The target is the Tetracyclin repressor-like C-terminal group 31 domain-containing protein from Janibacter.

Target sequence: MHLILESATKVVAAGGMRGLTHRAVDAEAGLSQGSTSGYLRTRLALVSALAEYIAAGLIDSVEALAGEQQAGESDAIVVEHALDLFAGWLREPEALLAKAELGQEAMRQPEVAEALEPARQRIEGIVGQIFVRAGVDDVQTSAQAIIAAMEGVLASALAKPAAEREAYVRGVGKRIITAFVPTVG

Starting minibinder: SRRRREEARRLIAELEDYIAEDSEDSLANGFVAAEAYAKRTGIGREELKRLARAAKRYFAAKRRGASDEELERLKAEIVRELRRFARKVREEAS

The predicted pose of the binder on its target:
């Protein structure tokens, strides 16, 4: 299953959702034809499983960020930890591309949107907890806003040469994140 | 409705678990859950404002290095406001 979903990630990253077929996943994985359909019989099953797979990786990353937050840490240190997280995601660009494609599919297919919704809520809750500690107003909306903004920053970075991506995400991301996290005085 | 009552019961149980754990993490999670419920339903908005003020006072005091005694008093205020929010939710469920 892990090999199938990693291969599906690569297929989507290379050719978008139109390229995602059981046959393409088998070829990418080096599996015999029919192997993926043996586990995930329909296109909807394949797309939904991929959505859950990508979401689980994002949740793990955000949970790790939340776990690094310590009592009394300055806002500057919290911002740097968040920037390290985003910079880390740039080292797996296929997952970022696949996530963006799934987001577009969710606009047209309710079952994909339903598959992604629990992860969205969990990520918003984790970011919200960070914002409660930082004294941010309207925590839920602020979490939704920063998540949406950073998705845009990451997408823009992927259009740049690889050597420029991290500096771009750190520079632009810092400005966005500090707009939400109030400084003392 | 029955769905509304089920949602209220689930939230109240969640808040009670967070209060019982009584850690900074659990109380912050309680605030997040309360805010989400109030925004979705319109229930408990005034109680949410009181909870928000209590949370801000606690975390601001913590950032300033307040004494353990002061922090315990401020944390107890968060707990009281979470309980007040839960009580409002229970009263509005029918």
């Amino acid at each position: 299953m892990h090999l199938i979903l990693e291969s599906a990630t690569k297929v989507v990253a290379a050719g978008g959702m139109r390229g995602l077929t059981h046959r393409a996943v088998d070829a990418e994985a080096g599996l015999s034809q029919g192997s993926t359909s043996g586990y995930l019989r329909t296109r909807l099953a394949l797309v939904s499983a991929l959505a859950e797979y990508i979401a689980a990786g994002l949740i793990d990353s955000v949970e790790a960020l939340a776990g690094e937050q310590q009592a009394g840490e300055s806002d500057a240190i919290v911002v740097e930890h968040a920037l390290d997280l985003f910079a880390g995601w740039l080292r797996e660009p296929e997952a970022l591309l696949a996530k963006a494609e799934l987001g577009q599919e969710a606009m047209r297919q309710p079952e994909v949107a339903e598959a992604l919704e629990p992860a969205r809520q969990r990520i918003e809750g984790i970011v919200g907890q960070i914002f409660v500690r930082a004294g941010v107003d309207d925590v839920q909306t602020s979490a939704q806003a920063i998540i949406a903004a950073m998705e845009g920053v990451l997408a823009s970075a992927l259009a740049k040469p690889a050597a420029e991506r991290e500096a771009y995400v750190r520079g632009v991301g810092k400005r966005i994140i500090t707009a939400f996290v109030p400084t003392v005085g | 409705s029955r769905r509304r009552r089920e949602e209220a019961r689930r939230l109240i149980a969640e808040l009670e678990d967070y209060i019982a754990e009584d850690s900074e993490d659990s109380l912050a999670n309680g605030f997040v859950a309360a805010e989400a419920y109030a925004k979705r339903t319109g229930i408990g908005r005034e109680e949410l404002k009181r909870l928000a003020r209590a949370a801000k006072r606690y975390f601001a005091a913590k950032r300033r290095g307040a004494s353990d005694e002061e922090l315990e008093r401020l944390k107890a205020e968060i707990v009281r406001e979470l309980r007040r929010f839960a009580r409002k939710v229970r009263e509005e469920a029918s």

Every complex described here is a computed model, and every binding outcome is a prediction drawn from those models, not a measurement.

The first variant changes the binder's V to L at position 32, K to R at 39 and F to Y at 59. In helix 2, V32 rests against target G128, while K39 forms a salt bridge with target D138, touches Q140 and hydrogen-bonds to T141. In helix 3, F59 covers target V132 and R133. These edits are expected to hurt badly, so the starting design remains the incumbent. The variant has no reliable docked position. All three side chains grow, so crowding is one possible cause.

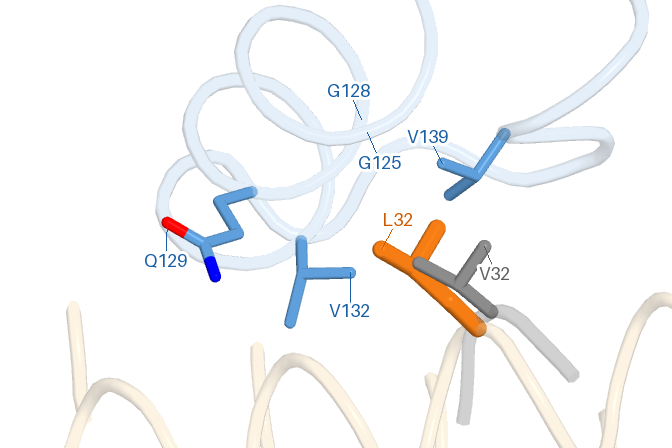
V to L at position 32 near target G128, Q129 and V132, with the old side chain gray, the new one orange and target residues blue. Here and below, any dashes link polar atoms that lie close in one sampled model; the text follows the consensus of the predictions, so the two can differ.

Next come A to R at position 28, F to R at 31 and K to E at 39. Binder A28 and F31, in helix 2, both touch target V132, and K39 pairs with target D138. This variant is predicted to bind far more weakly and is dropped. No dependable complex emerges. Arginines probably suit the nonpolar V132 poorly, and a glutamate could repel D138.

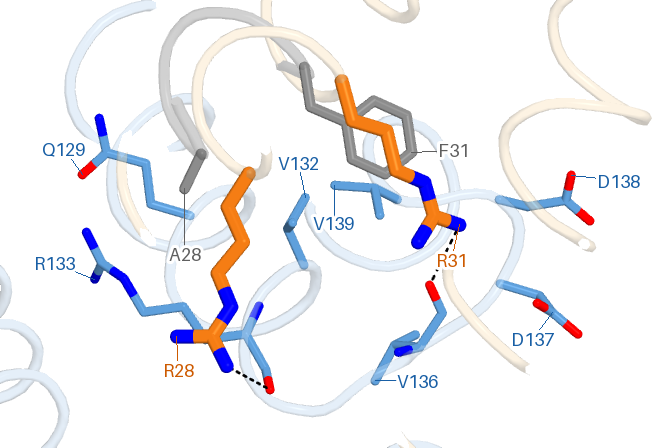
F to R at position 31 and A to R at 28, near target V132 and R133.

Another variant makes A to G at position 28, F to E at 59 and R to K at 63. Binder A28 and F59 share target V132, F59 also meets target R133, and R63 hydrogen-bonds to the R133 backbone. The set is predicted to be very damaging, and the incumbent stays. The binder's placement becomes uncertain, plausibly because nonpolar cover over V132 is removed and glycine weakens the helix.

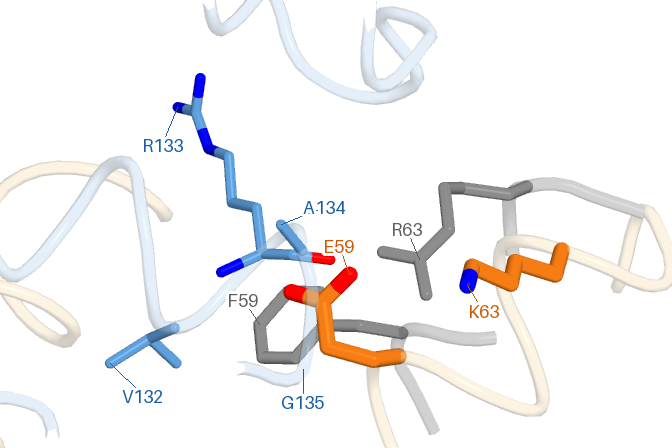
F to E at position 59 and R to K at 63, beside target V132 and R133.

Now take A to V at position 28, N to Q at 29 and R to A at 84. Binder A28 touches target V132, N29 grazes target Q129, and R84 in helix 4 has no lasting contact. The result is predicted to bind far more tightly and becomes the incumbent. V28 spans target Q129, V132 and R133, while positions 29 and 84 gain no contacts. Binder E24 now leans on R133 and V32 on Q129, although binder D25 loses a backbone hydrogen bond to Q129 and K62 nears the similarly charged R133. Better filling at position 28 is the likeliest explanation, but that edit is not tested alone.

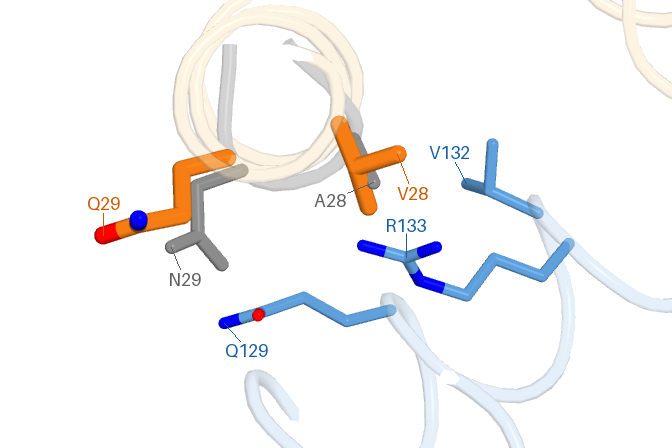
A to V at position 28 and N to Q at 29, with target Q129, V132 and R133.

The next edits are E to K at position 35 and R to A at 63. E35, in helix 2, lies against target D138 and V139 and hydrogen-bonds to the backbone of V139 and Q140. R63 bonds to the target's R133 backbone and touches T183. Together the edits are expected to hurt greatly, and neither is kept. The model finds no convincing arrangement, perhaps because both helices give up hydrogen bonds to the target's backbone at once.

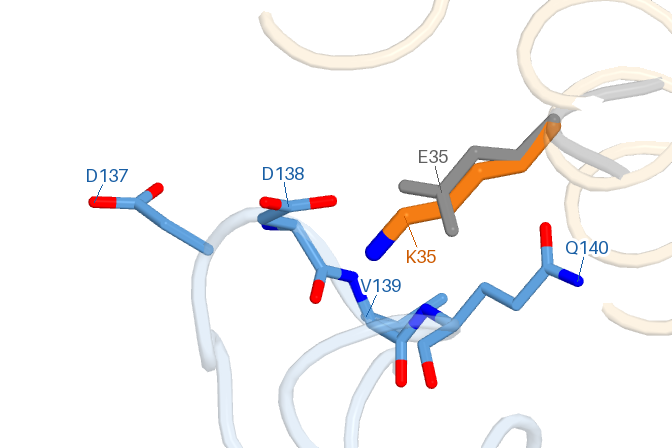
E to K at position 35, laid onto the earlier pose, near target D138, V139 and Q140.

Then come D to N at position 25, F to H at 31 and A to S at 55. Binder D25 in helix 2 forms a salt bridge with target R133, F31 sits on target V132, and A55 in helix 3 just brushes V132. This combination is predicted to be advantageous and takes over as incumbent. N25 hydrogen-bonds to R133 and touches target Q70, while H31 and S55 keep their predecessors' contacts. Binder V32 gains target G125, but the hydrogen bonds from E35 to target Q140 and from K39 to target T141 disappear. These mixed changes do not clearly explain the gain.

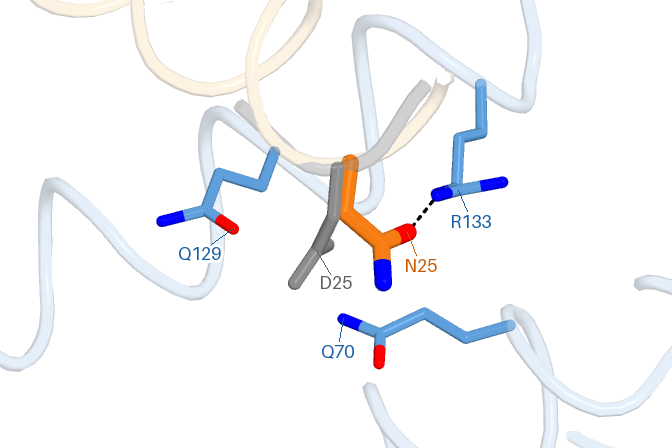
D to N at position 25, with target Q70, Q129 and R133.

The following variant puts A to S at positions 36 and 52. Binder A36 in helix 2 skims target Q140, and A52 in helix 3 makes no regular contact. Both are predicted to be tolerated, with little net change, so the incumbent stands. Backbone hydrogen bonds now link Q140 with binder S36 and E35, but they may merely replace bonds to water.

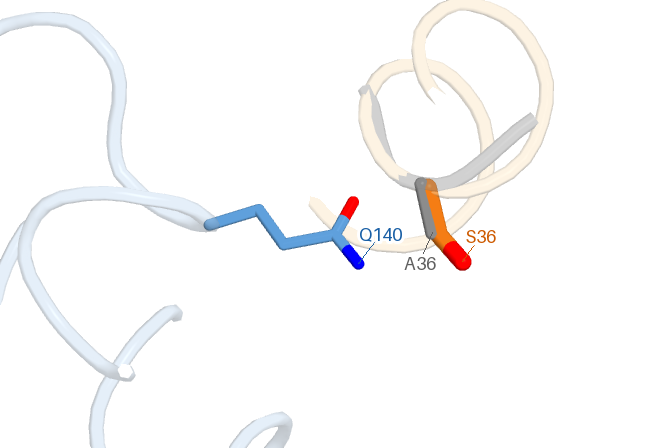
A to S at position 36, beside target Q140.

Consider V to I at position 28 with K to N at 56. V28 contacts target Q129, V132 and R133, and K56 in helix 3 forms a salt bridge with target D137. Much weaker binding is predicted, and the pair is discarded. I28 keeps the same partners, whereas N56 hardly reaches target G135 and D137. Binder N25 trades packing for a hydrogen bond at target Q70. The lost salt bridge is the main suspect, though isoleucine's bulk may contribute.

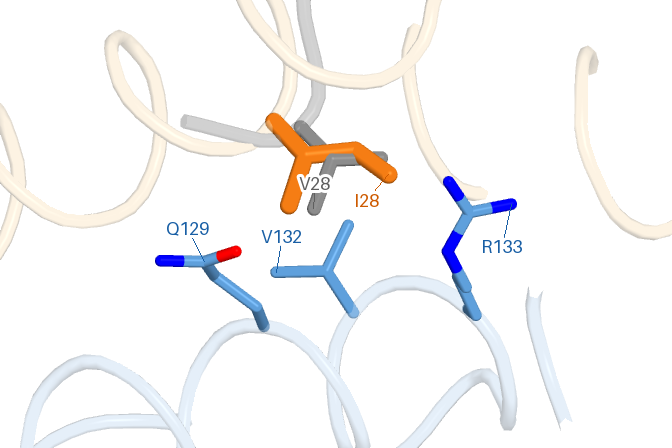
V to I at position 28, against target Q129, V132 and R133.

The next set is R to A at position 4, D to N at 22 and A to S at 52. These lie in helix 1, a loop and helix 3, and none consistently touches the target. Predicted binding is about the same, and the incumbent is retained. The replacements also stay off the target, which probably explains the indifference.

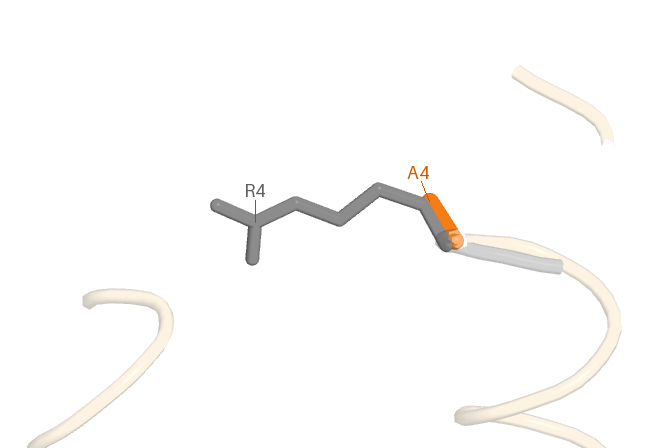
R to A at position 4, with no target residue near enough to draw.

Another variant combines E to A at position 24, E to R at 35 and A to L at 36, all in helix 2. E24 packs and pairs with target R133. E35 touches target D138, V139 and Q140 and bonds to the V139 backbone, while A36 grazes Q140. The edits are predicted to be severely damaging and are left behind. No trustworthy placement remains. Losing the salt bridge while pushing bulky residues toward Q140 could account for that.

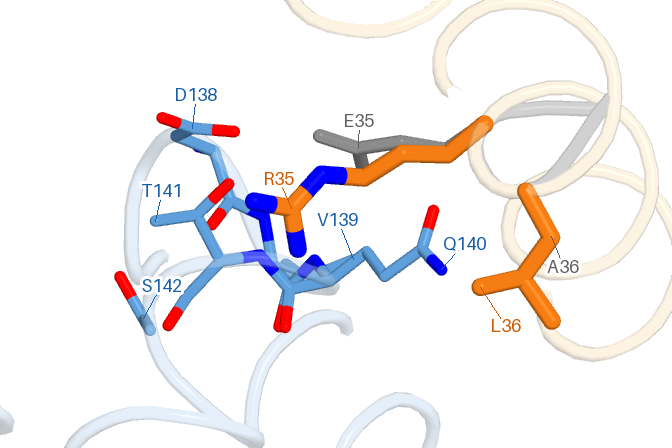
E to R at position 35 and A to L at 36, laid onto the earlier pose, near target D138, V139 and Q140.

Next are E to D at position 24, V to Y at 28 and R to E at 63. All three original residues contact target R133, through a salt bridge, packing and a backbone hydrogen bond respectively. This variant is expected to hurt a great deal, so the incumbent holds. The binder shifts, with Y28 spreading over target G125, G128, Q129, V132 and V139. D24 only brushes target Q129, E63 touches target Q69 and R133, and binder N25 loses its hold on Q70 and R133. Tyrosine may be too large for the original fit, and glutamate cannot donate arginine's hydrogen bond.

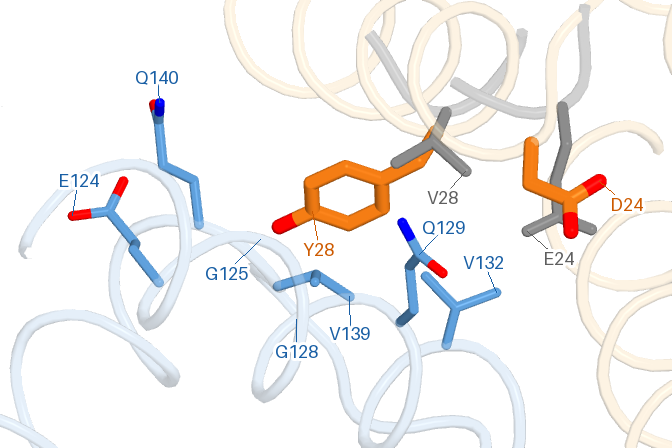
V to Y at position 28 and E to D at 24, with the old binder laid onto the new pose, near target G128, Q129 and V132.

Now take E to S at position 35 and K to S at 39. E35 bonds to the target's V139 backbone but sits near the similarly charged D138, while K39 pairs with D138 and touches Q140. The edits are expected to help, and this becomes the incumbent. S35 hydrogen-bonds to the Q140 backbone, binder S39 and A36 rest on Q140, and K56 gains target G135. Small side chains probably let the helix settle closer, and removing the repulsion may offset the lost salt bridge.

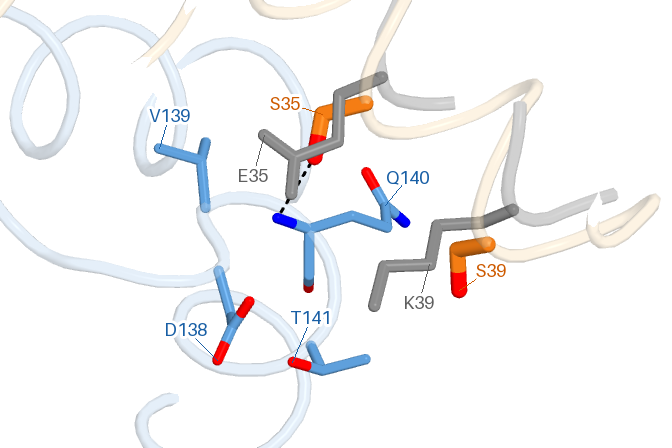
E to S at position 35 and K to S at 39, with target D138 through T141.

Then come S to V at position 35 and K to L at 56. S35 bonds to the target's Q140 backbone, and K56 touches target G135 and pairs with D137. The variant is predicted to bind far more weakly and is not kept. V35 and L56 still touch Q140 and G135 respectively, but their nonpolar side chains cannot supply the hydrogen bond or salt bridge, which is the likely cost. Binder E24 and A36 also lose packing.

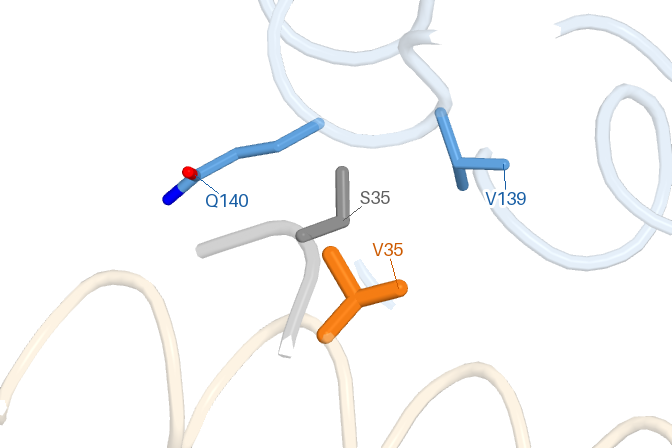
S to V at position 35, beside target V139 and Q140.

A further variant makes Q to H at position 29, S to M at 35 and S to Q at 39. Q29 skims target Q129, and both serines engage target Q140. The set is predicted to be highly damaging, leaving the incumbent in place. H29 meets Q129, M35 lies on target V139 and Q140, and Q39 hydrogen-bonds to target Q140 and Q144. However, binder A36 loses its packing against Q140, as does K56 against target G135. The longer side chains may prop the surfaces apart despite their own added contacts.

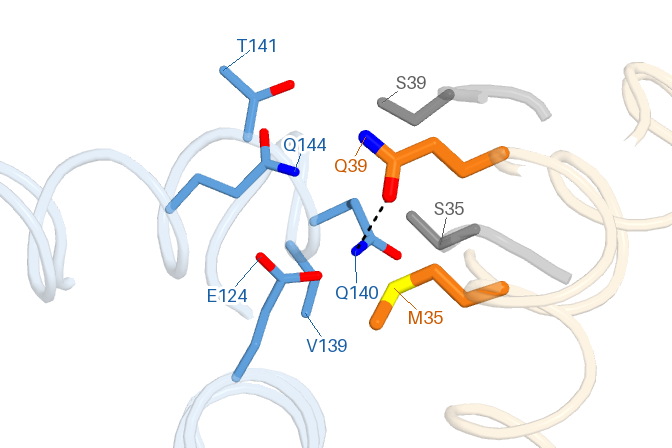
S to Q at position 39 and S to M at 35, near target V139, Q140 and Q144.

The next pair is V to N at position 32 and F to M at 59. V32 lies across target G125, G128 and Q129, and F59 covers target V132 and R133. Weaker binding is predicted, and the incumbent stays. N32 hydrogen-bonds to the G125 backbone and still touches G128 and Q129, while M59 keeps only R133. The new bond seemingly cannot repay the lost nonpolar packing.

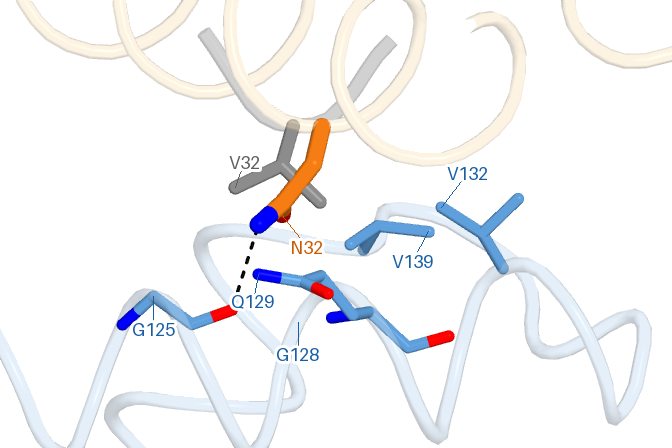
V to N at position 32, with target G125, G128 and Q129.

The best design overall carries N25, V28, Q29, H31, S35, S39, S55 and A84. Its interface is modeled with confidence, and it is predicted to bind far more tightly than the start.

Final sequence: SRRRREEARRLIAELEDYIAEDSENSLVQGHVAASAYASRTGIGREELKRLARASKRYFAAKRRGASDEELERLKAEIVRELRAFARKVREEAS

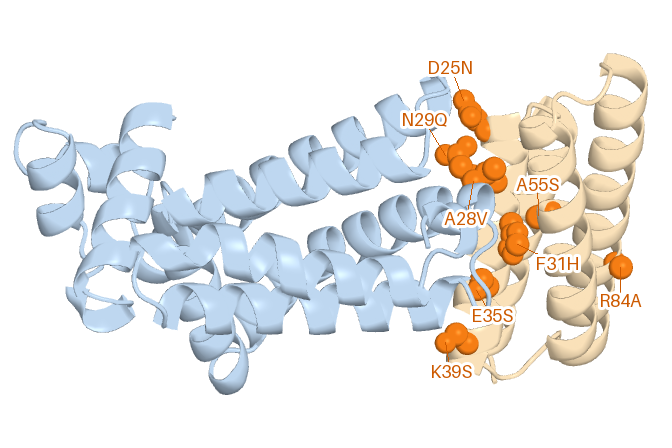
The final complex, with the target pale blue, the binder pale orange and side chains that differ from the start as orange spheres.

Since the edits come in groups, preferences at single positions are inferences. The predictions favor compact nonpolar residues, valines here, at binder positions 28 and 32 against the target helix from G125 to R133, with rings at 31 and 59 over V132. They favor surrounding target R133 with binder E24, N25 and R63, and keeping K56 paired with target D137. Near target Q140 they prefer small side chains: a hydrogen-bonding serine at 35, alanine or serine at 36, and serine at 39. They disfavor large residues at 28, basic or nonpolar ones at 35, and trading away the polar contacts of 56 and 63.